# A nanobody against a Luteimicrobium phosphotransferase

How does a protein grip a surface where greasy side chains, charges and backbone polar groups lie side by side? Covering nonpolar atoms pays, but every polar group that gives up its water needs a new partner. That was the problem at this site on the protein-N(Pi)-phosphohistidine--N-acetyl-D-glucosamine phosphotransferase of Luteimicrobium, represented here by what may be a single domain.

The target sequence: MTSPHEDVVTAVPATRLVLSAPLDGVVHAIEDVPDHVFSAGIAGPGVAIEPDRPTHGPALAHAPVAGRLVTLFAHAFAVEPSPGTTVLVHLGIDTVRLAGEGFALYAAEGEQVAQGDPVIGWDPDGVEARGLGVLCPVVALQAEPGSVELLVEPGRQVTAGTPLLAWTPPTAA

The starting binder, a 113-residue nanobody: DVQLQASGGGSVQAGGSLRLSCVASQNNLSDYVMGWYRQVPGSQRERVALIHGDVADYAGSVEGRFTISRDNAKNSIYLQMNNLKPEDSAVYYCRAAHNKVYWGQGTQVTVSS

The two are predicted to dock like this:
């Protein structure tokens, strides 16, 4: 008689997370990002957004999901909706080199954010004038590629809050 | 360092109004993201309203009822709170941020039903 206590181990995910666009802009395939860590999927599956350029004030990057803001740099942030699940938003490419110039914090590290809360305001025109790329990767960190579904085809315009990705992470052990 | 002094809290009946003020010790904060957070005991601090340049942002729970504004001559920001509800009761904190976040002392708002 086979004991069932070890025969079936499923990491069946209990919750599907819908990640919203953190920015207004045009969606690009992650492979289009001119940075190998993103384009080769090393950081995780996702997309990039080419930001719209507002006529007044900064471009705003918003939380793609509700959770704890576990990382907050001037140019990038990560939200953890539950332990072991982290979504990274990176504003522009190589923008760490700007040492915060052109970026301003709307949130605080460790803060619990709601989906759609503003996190960083920035100036993509200023980044571009400095010769840096403005594509913004949005990735499910270290997620299995098959666990993330694109909800928006590359080439489409989105506004902040538009459903962008669906992520079904494994259930925590 | 930026020092922030918040005032204008108090007790009010539901449906009433209050105006919070925050004065900064340092001038020329136009590049800073200024604003208000609030905290109920046992909970984390939550965003209420932010102002950066002439752009304002509000939490959904207060949109349409609260208005943030800035007076550069007085080095101050304000939060006009209308149609107050008991769930707006909290300690309200003034905040300024650029690359670093600075917090003021809290001011208590109590809304009784």
């Amino acid at each position: 008689m086979t004991s069932p206590h070890e025969d079936v181990v499923t990491a069946v995910p209990a919750t599907r997370l819908v990640l919203s666009a953190p920015l207004d802009g045009v969606v690009h395939a992650i492979e289009d990002v001119p940075d190998h860590v993103f384009s080769a999927g090393i950081a995780g599956p996702g997309v990039a957004i080419e930001p719209d350029r507002p006529t007044h004030g900064p471009a705003l990057a918003h939380a793609p999901v509700a959770g704890r803001l576990v990382t907050l740099f001037a140019h990038a942030f990560a939200v953890e909706p539950s332990p072991g699940t982290t979504v990274l938003v990176h504003l522009g490419i190589d923008t760490v080199r700007l040492a915060g110039e052109g970026f301003a914090l709307y949130a605080a590290e460790g803060e619990q954010v709601a989906q759609g809360d503003p996190v960083i305001g920035w100036d993509p025109d200023g980044v571009e004038a400095r010769g840096l790329g403005v594509l913004c990767p949005v990735v499910a960190l270290q997620a299995e590629p098959g666990s993330v579904e694109l909800l928006v085809e590359p080439g489409r315009q989105v506004t902040a809050g538009t459903p962008l990705l669906a992520w079904t992470p494994p259930t925590a052990a | 360092d930026v020092q922030l002094q918040a005032s204008g809290g108090g007790s009010v009946q539901a449906g009433g109004s209050l105006r919070l003020s925050c004065v900064a010790s340092q001038n020329n904060l136009s590049d800073y993201v200024m604003g208000w957070y609030r905290q109920v005991p046992g909970s984390q601090r939550e965003r209420v309203a932010l102002i950066h340049g002439d752009v304002a942002d509000y939490a959904g729970s207060v949109e349409g009822r609260f208005t943030i504004s800035r007076d550069n001559a007085k080095n101050s920001i304000y939060l006009q709170m209308n149609n107050l509800k008991p769930e707006d009761s909290a300690v309200y904190y003034c905040r300024a941020a650029h690359n670093k976040v600075y917090w003021g002392q809290g001011t208590q708002v109590t809304v009784s039903s």

All structures and binding effects here came from model predictions, and experiments might tell a different story. Residues are numbered sequentially along each chain, without an antibody numbering scheme.

At the start, the nanobody's three binding loops, CDR1, CDR2 and CDR3, gathered around the target's Tyr106, while its framework reached the target's Glu111 and Asp117. A script chose the edits, making each variant from the current lead.

## CDR2 and its neighbors around the target's Tyr106 and Pro118

The first variant carried two CDR2 edits, H52F and D57L. The binder's His52 had rested against the target's Pro58 and Tyr106 and hydrogen-bonded to the latter, while its Asp57 lay against Pro118. The pair was predicted to boost binding, and this became the current lead.

The nanobody settled into a new position. Phe52 gave up the hydrogen bond but added the target's Leu60, Leu57 only grazed Gly116, Asp117 and Pro118, and the binder's Arg95 gained a salt bridge to Glu111. Better nonpolar coverage was a plausible reason, though the credit could not be divided.

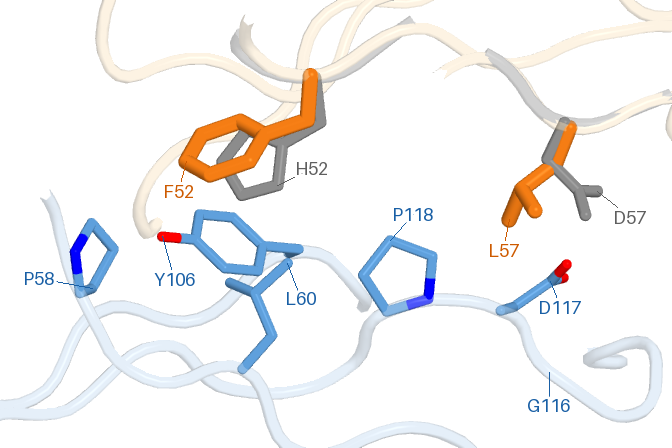
H52F and D57L near the target's Pro58, Leu60, Tyr106 and Pro118, with the old binder laid onto the new pose, old side chains gray, new ones orange and target residues blue. Here and below, any dashes link polar atoms that lie close in one sampled model; only those that persist from model to model count as bonds in the text.

Next came R95Y and N99L in CDR3. Besides its salt bridge, Arg95 hydrogen-bonded to the backbone of the target's Tyr106. Asn99 bonded to the backbone of Leu105 through both its main chain and its side chain. The variant was expected to be a far weaker binder, and the model could not place it reliably. Losing a positive charge and a side-chain amide may have left target polar groups without partners.

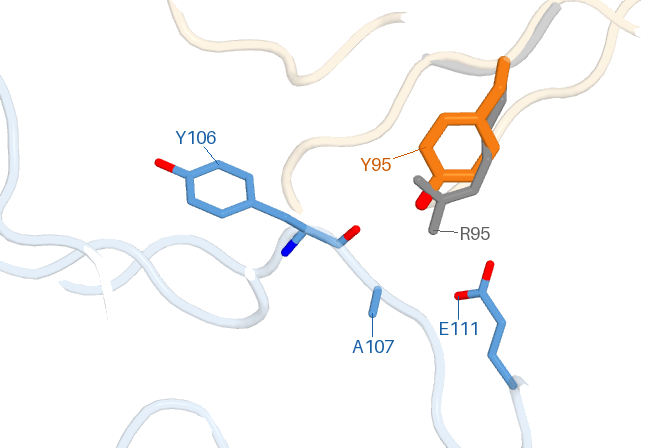
R95Y beside the target's Tyr106, Ala107 and Glu111, with the variant laid onto the earlier pose.

L57F stood alone, replacing the leucine that skimmed the target's Gly116 to Pro118. It was predicted to be helpful and was carried forward. Phe57 lay against both His62 and Pro118 of the target, so a broad, flat ring apparently filled space that leucine had left open.

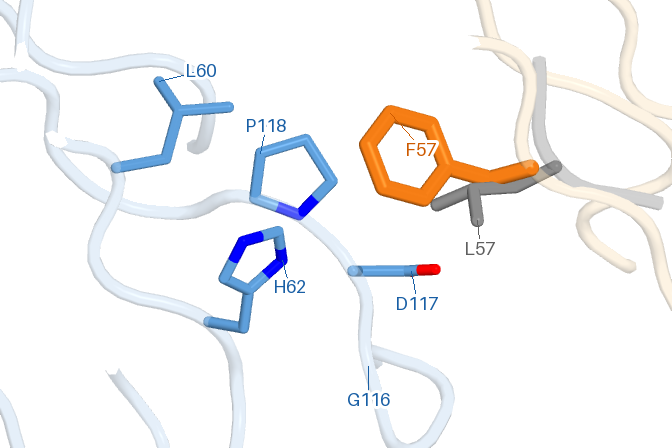
L57F among the target's Leu60, His62, Asp117 and Pro118.

F57W then enlarged that ring next to His62 and Pro118, while N99D put a charge on the residue bonded to the target's Leu105. This combination was far inferior by the score, with no dependable bound structure. Tryptophan might have crowded the site, or aspartate, which cannot donate a hydrogen bond as asparagine does, might have suited the target's backbone poorly.

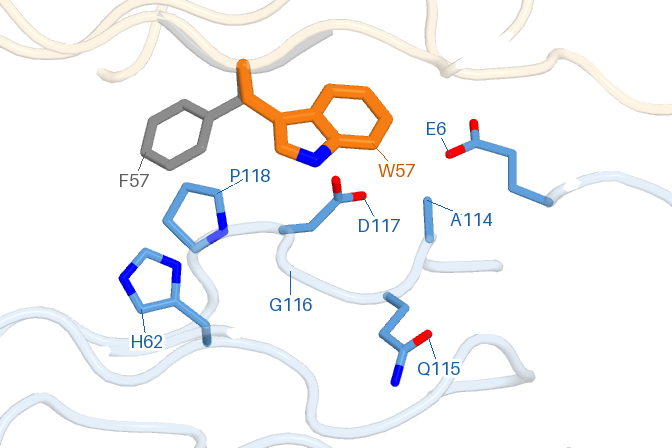
F57W near the target's His62 and Ala114 to Pro118, with the variant laid onto the earlier pose.

F52Y added a hydroxyl to the ring touching the target's Pro58, Leu60 and Tyr106, and A97W enlarged a CDR3 alanine that also touched Tyr106. Together they were predicted to be very harmful. The binding geometry was uncertain, so crowding around Tyr106 was only a guess, and either edit could have been responsible.

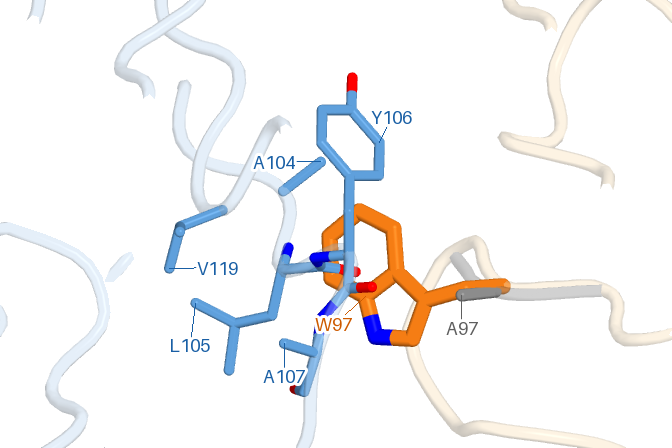
A97W beside the target's Ala104 to Ala107, with the variant laid onto the earlier pose.

Another variant combined F57Y, at the contact with the target's His62 and Pro118, with V101L, where the binder's valine met Ala107. These modest-looking edits were predicted to diminish binding sharply. No trustworthy complex emerged to show whether the added hydroxyl or the longer aliphatic chain was the difficulty.

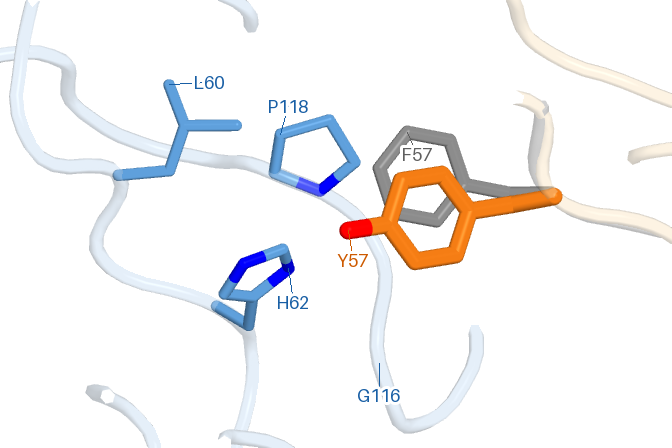
F57Y near the target's Leu60, His62 and Pro118, with the variant laid onto the earlier pose.

## The Pro58, Leu60 and His62 side of the site

What would a flexible amide do in place of the ring that spanned the target's Pro58, Leu60 and Tyr106? F52Q, made alone, was expected to give a much weaker binder. Of those three partners, Gln52 kept only Tyr106. The nanobody moved, gaining framework hydrogen bonds to the target's Glu111 and Arg68, but its Phe57 left His62 and its Val33 left Pro118. The new polar contacts apparently could not repay the lost packing.

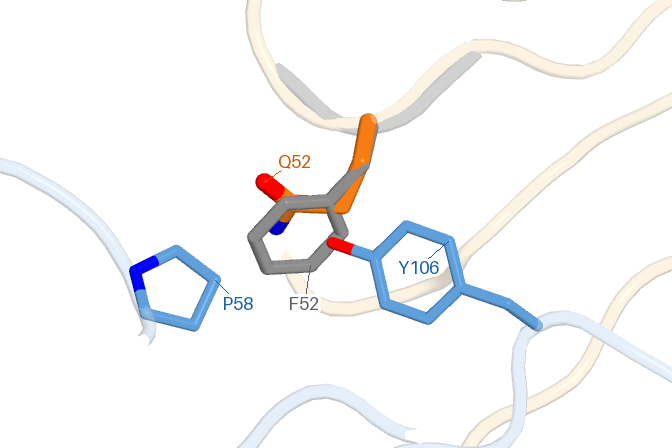
F52Q with the target's Pro58 and Tyr106, the old binder laid onto the new pose.

F52H and F57W exchanged both CDR2 phenylalanines, one facing the target's Pro58, Leu60 and Tyr106, the other His62 and Pro118. The pair was predicted to be harmless, with no real gain, so the current lead stayed.

In a rearranged complex, His52 touched and hydrogen-bonded to Tyr106, and Trp57 kept Pro118. The binder's Tyr37 gained a hydrogen bond to Glu111, while its Arg47 lost the salt bridge to Asp117. Gains and losses seemed to balance. Tryptophan could therefore be accommodated at 57, at least alongside His52, which cast some suspicion on N99D in the earlier pairing.

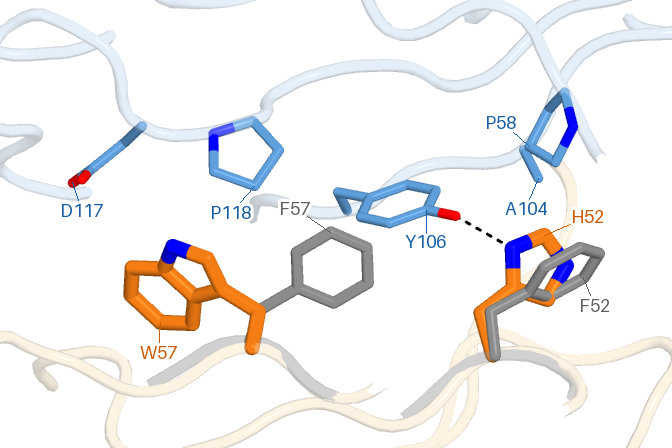
F52H and F57W near the target's Pro58, Tyr106, Asp117 and Pro118, with the old binder laid onto the new pose.

V33W altered the CDR1 valine touching the target's Tyr106 and Pro118, and L50H altered the CDR2 leucine against Asp117 and Pro118. A steep loss of binding was predicted, and the model found no convincing arrangement. A bulky indole and a polar imidazole, introduced together, may have been too much for the surface around Pro118.

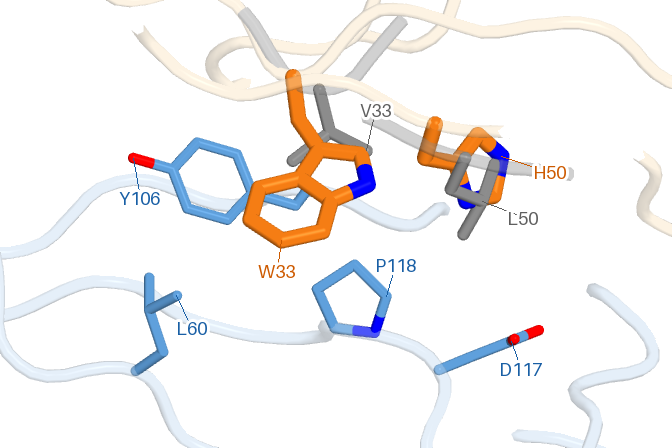
V33W and L50H with the target's Leu60, Tyr106, Asp117 and Pro118.

## The Leu105 backbone and the contacts around it

D31T changed a CDR1 residue that only brushed the target's Tyr106, and N99T changed the asparagine bonded to the Leu105 backbone. By the score, the variant was greatly inferior, and its placement was unreliable. Threonine's shorter, branched side chain might not have reproduced the asparagine's hydrogen bond, although D31T could not be cleared.

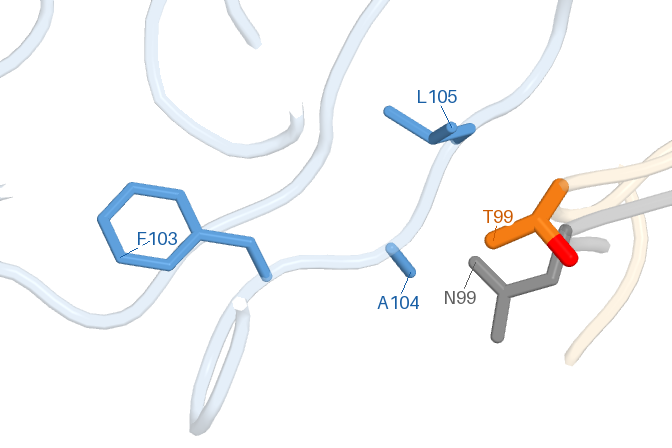
N99T beside the target's Phe103, Ala104 and Leu105, with the variant laid onto the earlier pose.

F57D restored the original aspartate where phenylalanine met the target's His62 and Pro118, and N99G removed the side chain next to Leu105. Predicted binding was greatly diminished, with no credible docking to inspect. Losing the ring, placing a negative charge near the target's Asp117 and loosening CDR3 with glycine could each have contributed.

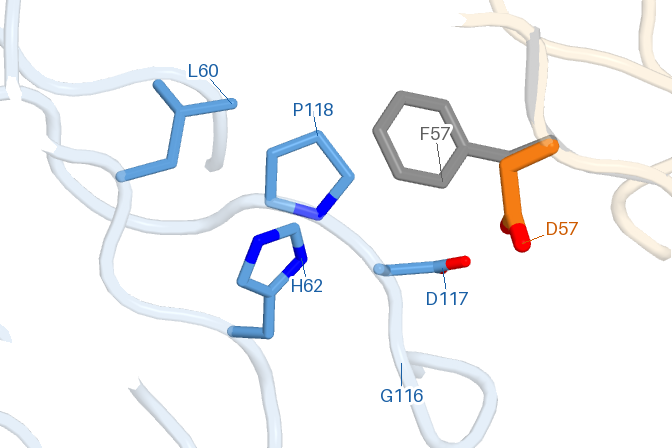
F57D near the target's His62, Asp117 and Pro118, with the variant laid onto the earlier pose.

F52S put a small polar residue in place of the ring against the target's Pro58, Leu60 and Tyr106. This single edit was predicted to be highly harmful. Ser52 made only a glancing contact with Leu60, and a new contact between the binder's His98 and the target's Ala104 did not compensate. As with glutamine, the likely cost was the ring's broad packing surface.

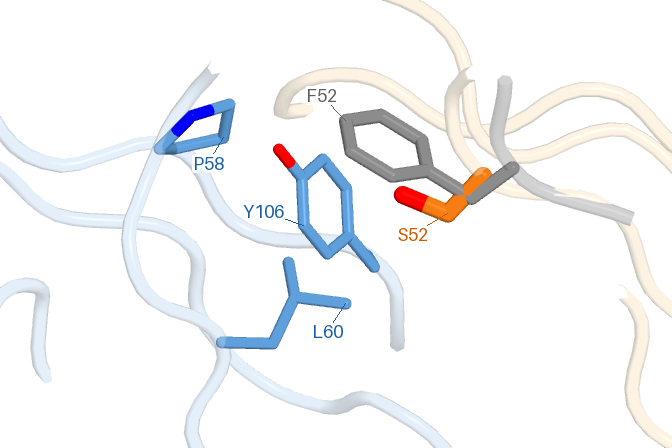
F52S with the target's Pro58, Leu60 and Tyr106.

V101I added just one methylene to the binder's valine against the target's Ala107. The result was expected to be a far weaker binder. Ile101 touched Leu105 and Ala108 instead, and as the nanobody repositioned, its Val33, Leu50 and Phe52 lost Pro118, Asp117 and Leu60, respectively. New hydrogen bonds formed elsewhere, but the extra bulk seemed to have disturbed the wider fit. V101L might have contributed similarly in its earlier pairing.

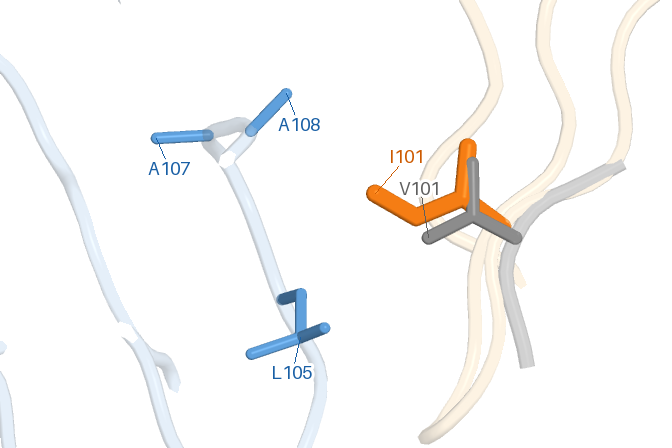
V101I near the target's Leu105, Ala107 and Ala108, with the old binder laid onto the new pose.

## The span from Tyr106 to Pro118

V33L lengthened the binder's valine against the target's Tyr106 and Pro118, while V55E changed a CDR2 residue with no consistent target contact. This variant was superior by the score and became the current lead. Leu33 kept the same partners, and Glu55 just reached the target's Leu60. Leucine may have fitted more snugly, but the contacts did little to explain the gain, and neither edit was tried alone.

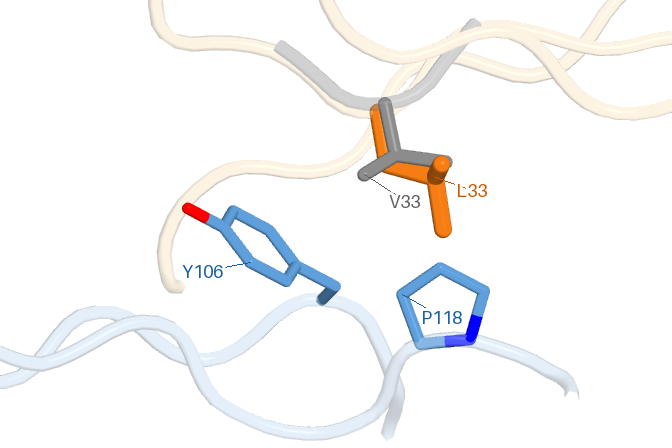
V33L with the target's Tyr106 and Pro118.

F57V shrank the ring against the target's His62 and Pro118, and R95T replaced the arginine that engaged Glu111 and the Tyr106 backbone. The pair was predicted to be severely harmful, and no reliable complex was obtained. Both new side chains were probably too short to reach all the old partners, and threonine could not form the salt bridge.

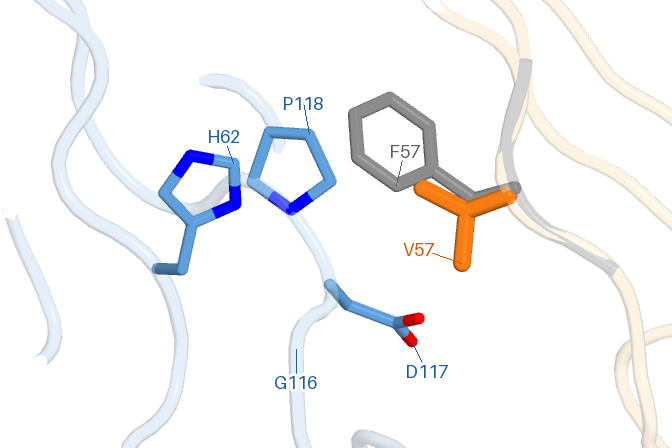
F57V near the target's His62, Asp117 and Pro118, with the variant laid onto the earlier pose.

## The interface as a whole

The best design carried V33L, H52F, V55E and D57F. It was expected to be a much stronger binder than the starting nanobody, and its interface was modelled with confidence.

Its sequence: DVQLQASGGGSVQAGGSLRLSCVASQNNLSDYLMGWYRQVPGSQRERVALIFGDEAFYAGSVEGRFTISRDNAKNSIYLQMNNLKPEDSAVYYCRAAHNKVYWGQGTQVTVSS

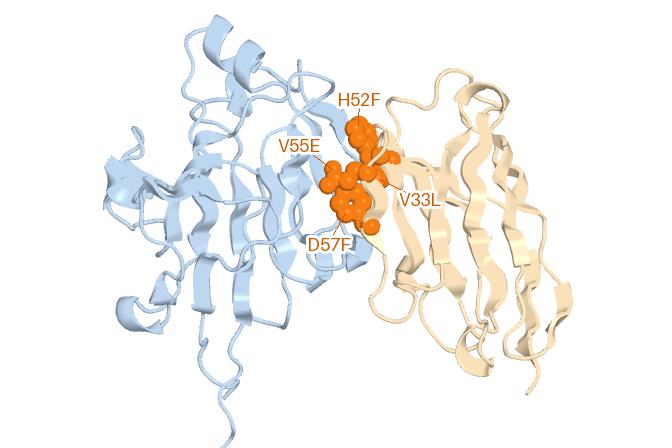
The whole final complex, with the target pale blue, the binder pale orange and the side chains that differ from the start as orange spheres.

So what did this target want? The predictions favored two aromatic rings in CDR2: Phe52 across the target's Pro58, Leu60 and Tyr106, and Phe57 against His62 and Pro118. Histidine and tryptophan together were a comparable alternative, whereas glutamine or serine at 52 was very costly. Aliphatic binder residues completed the packing, with Leu33 against Tyr106 and Pro118, Leu50 against Asp117, and little Ala97 against Tyr106. At 101, the predictions favored valine against Ala107, where even isoleucine appeared too large.

They also favored keeping the binder's polar contacts: Arg47 with Asp117, Arg95 with Glu111 and the Tyr106 backbone, and Asn99 with the Leu105 backbone. Every variant replacing Arg95 or Asn99 fared far worse, though always with a second edit present. The same caveat applied to tryptophan at 33 or 97. On this computed evidence, the things to avoid were stripping the ring from 52, adding bulk at 101 and, more tentatively, removing the CDR3 side chains that satisfied the target's charge and backbone.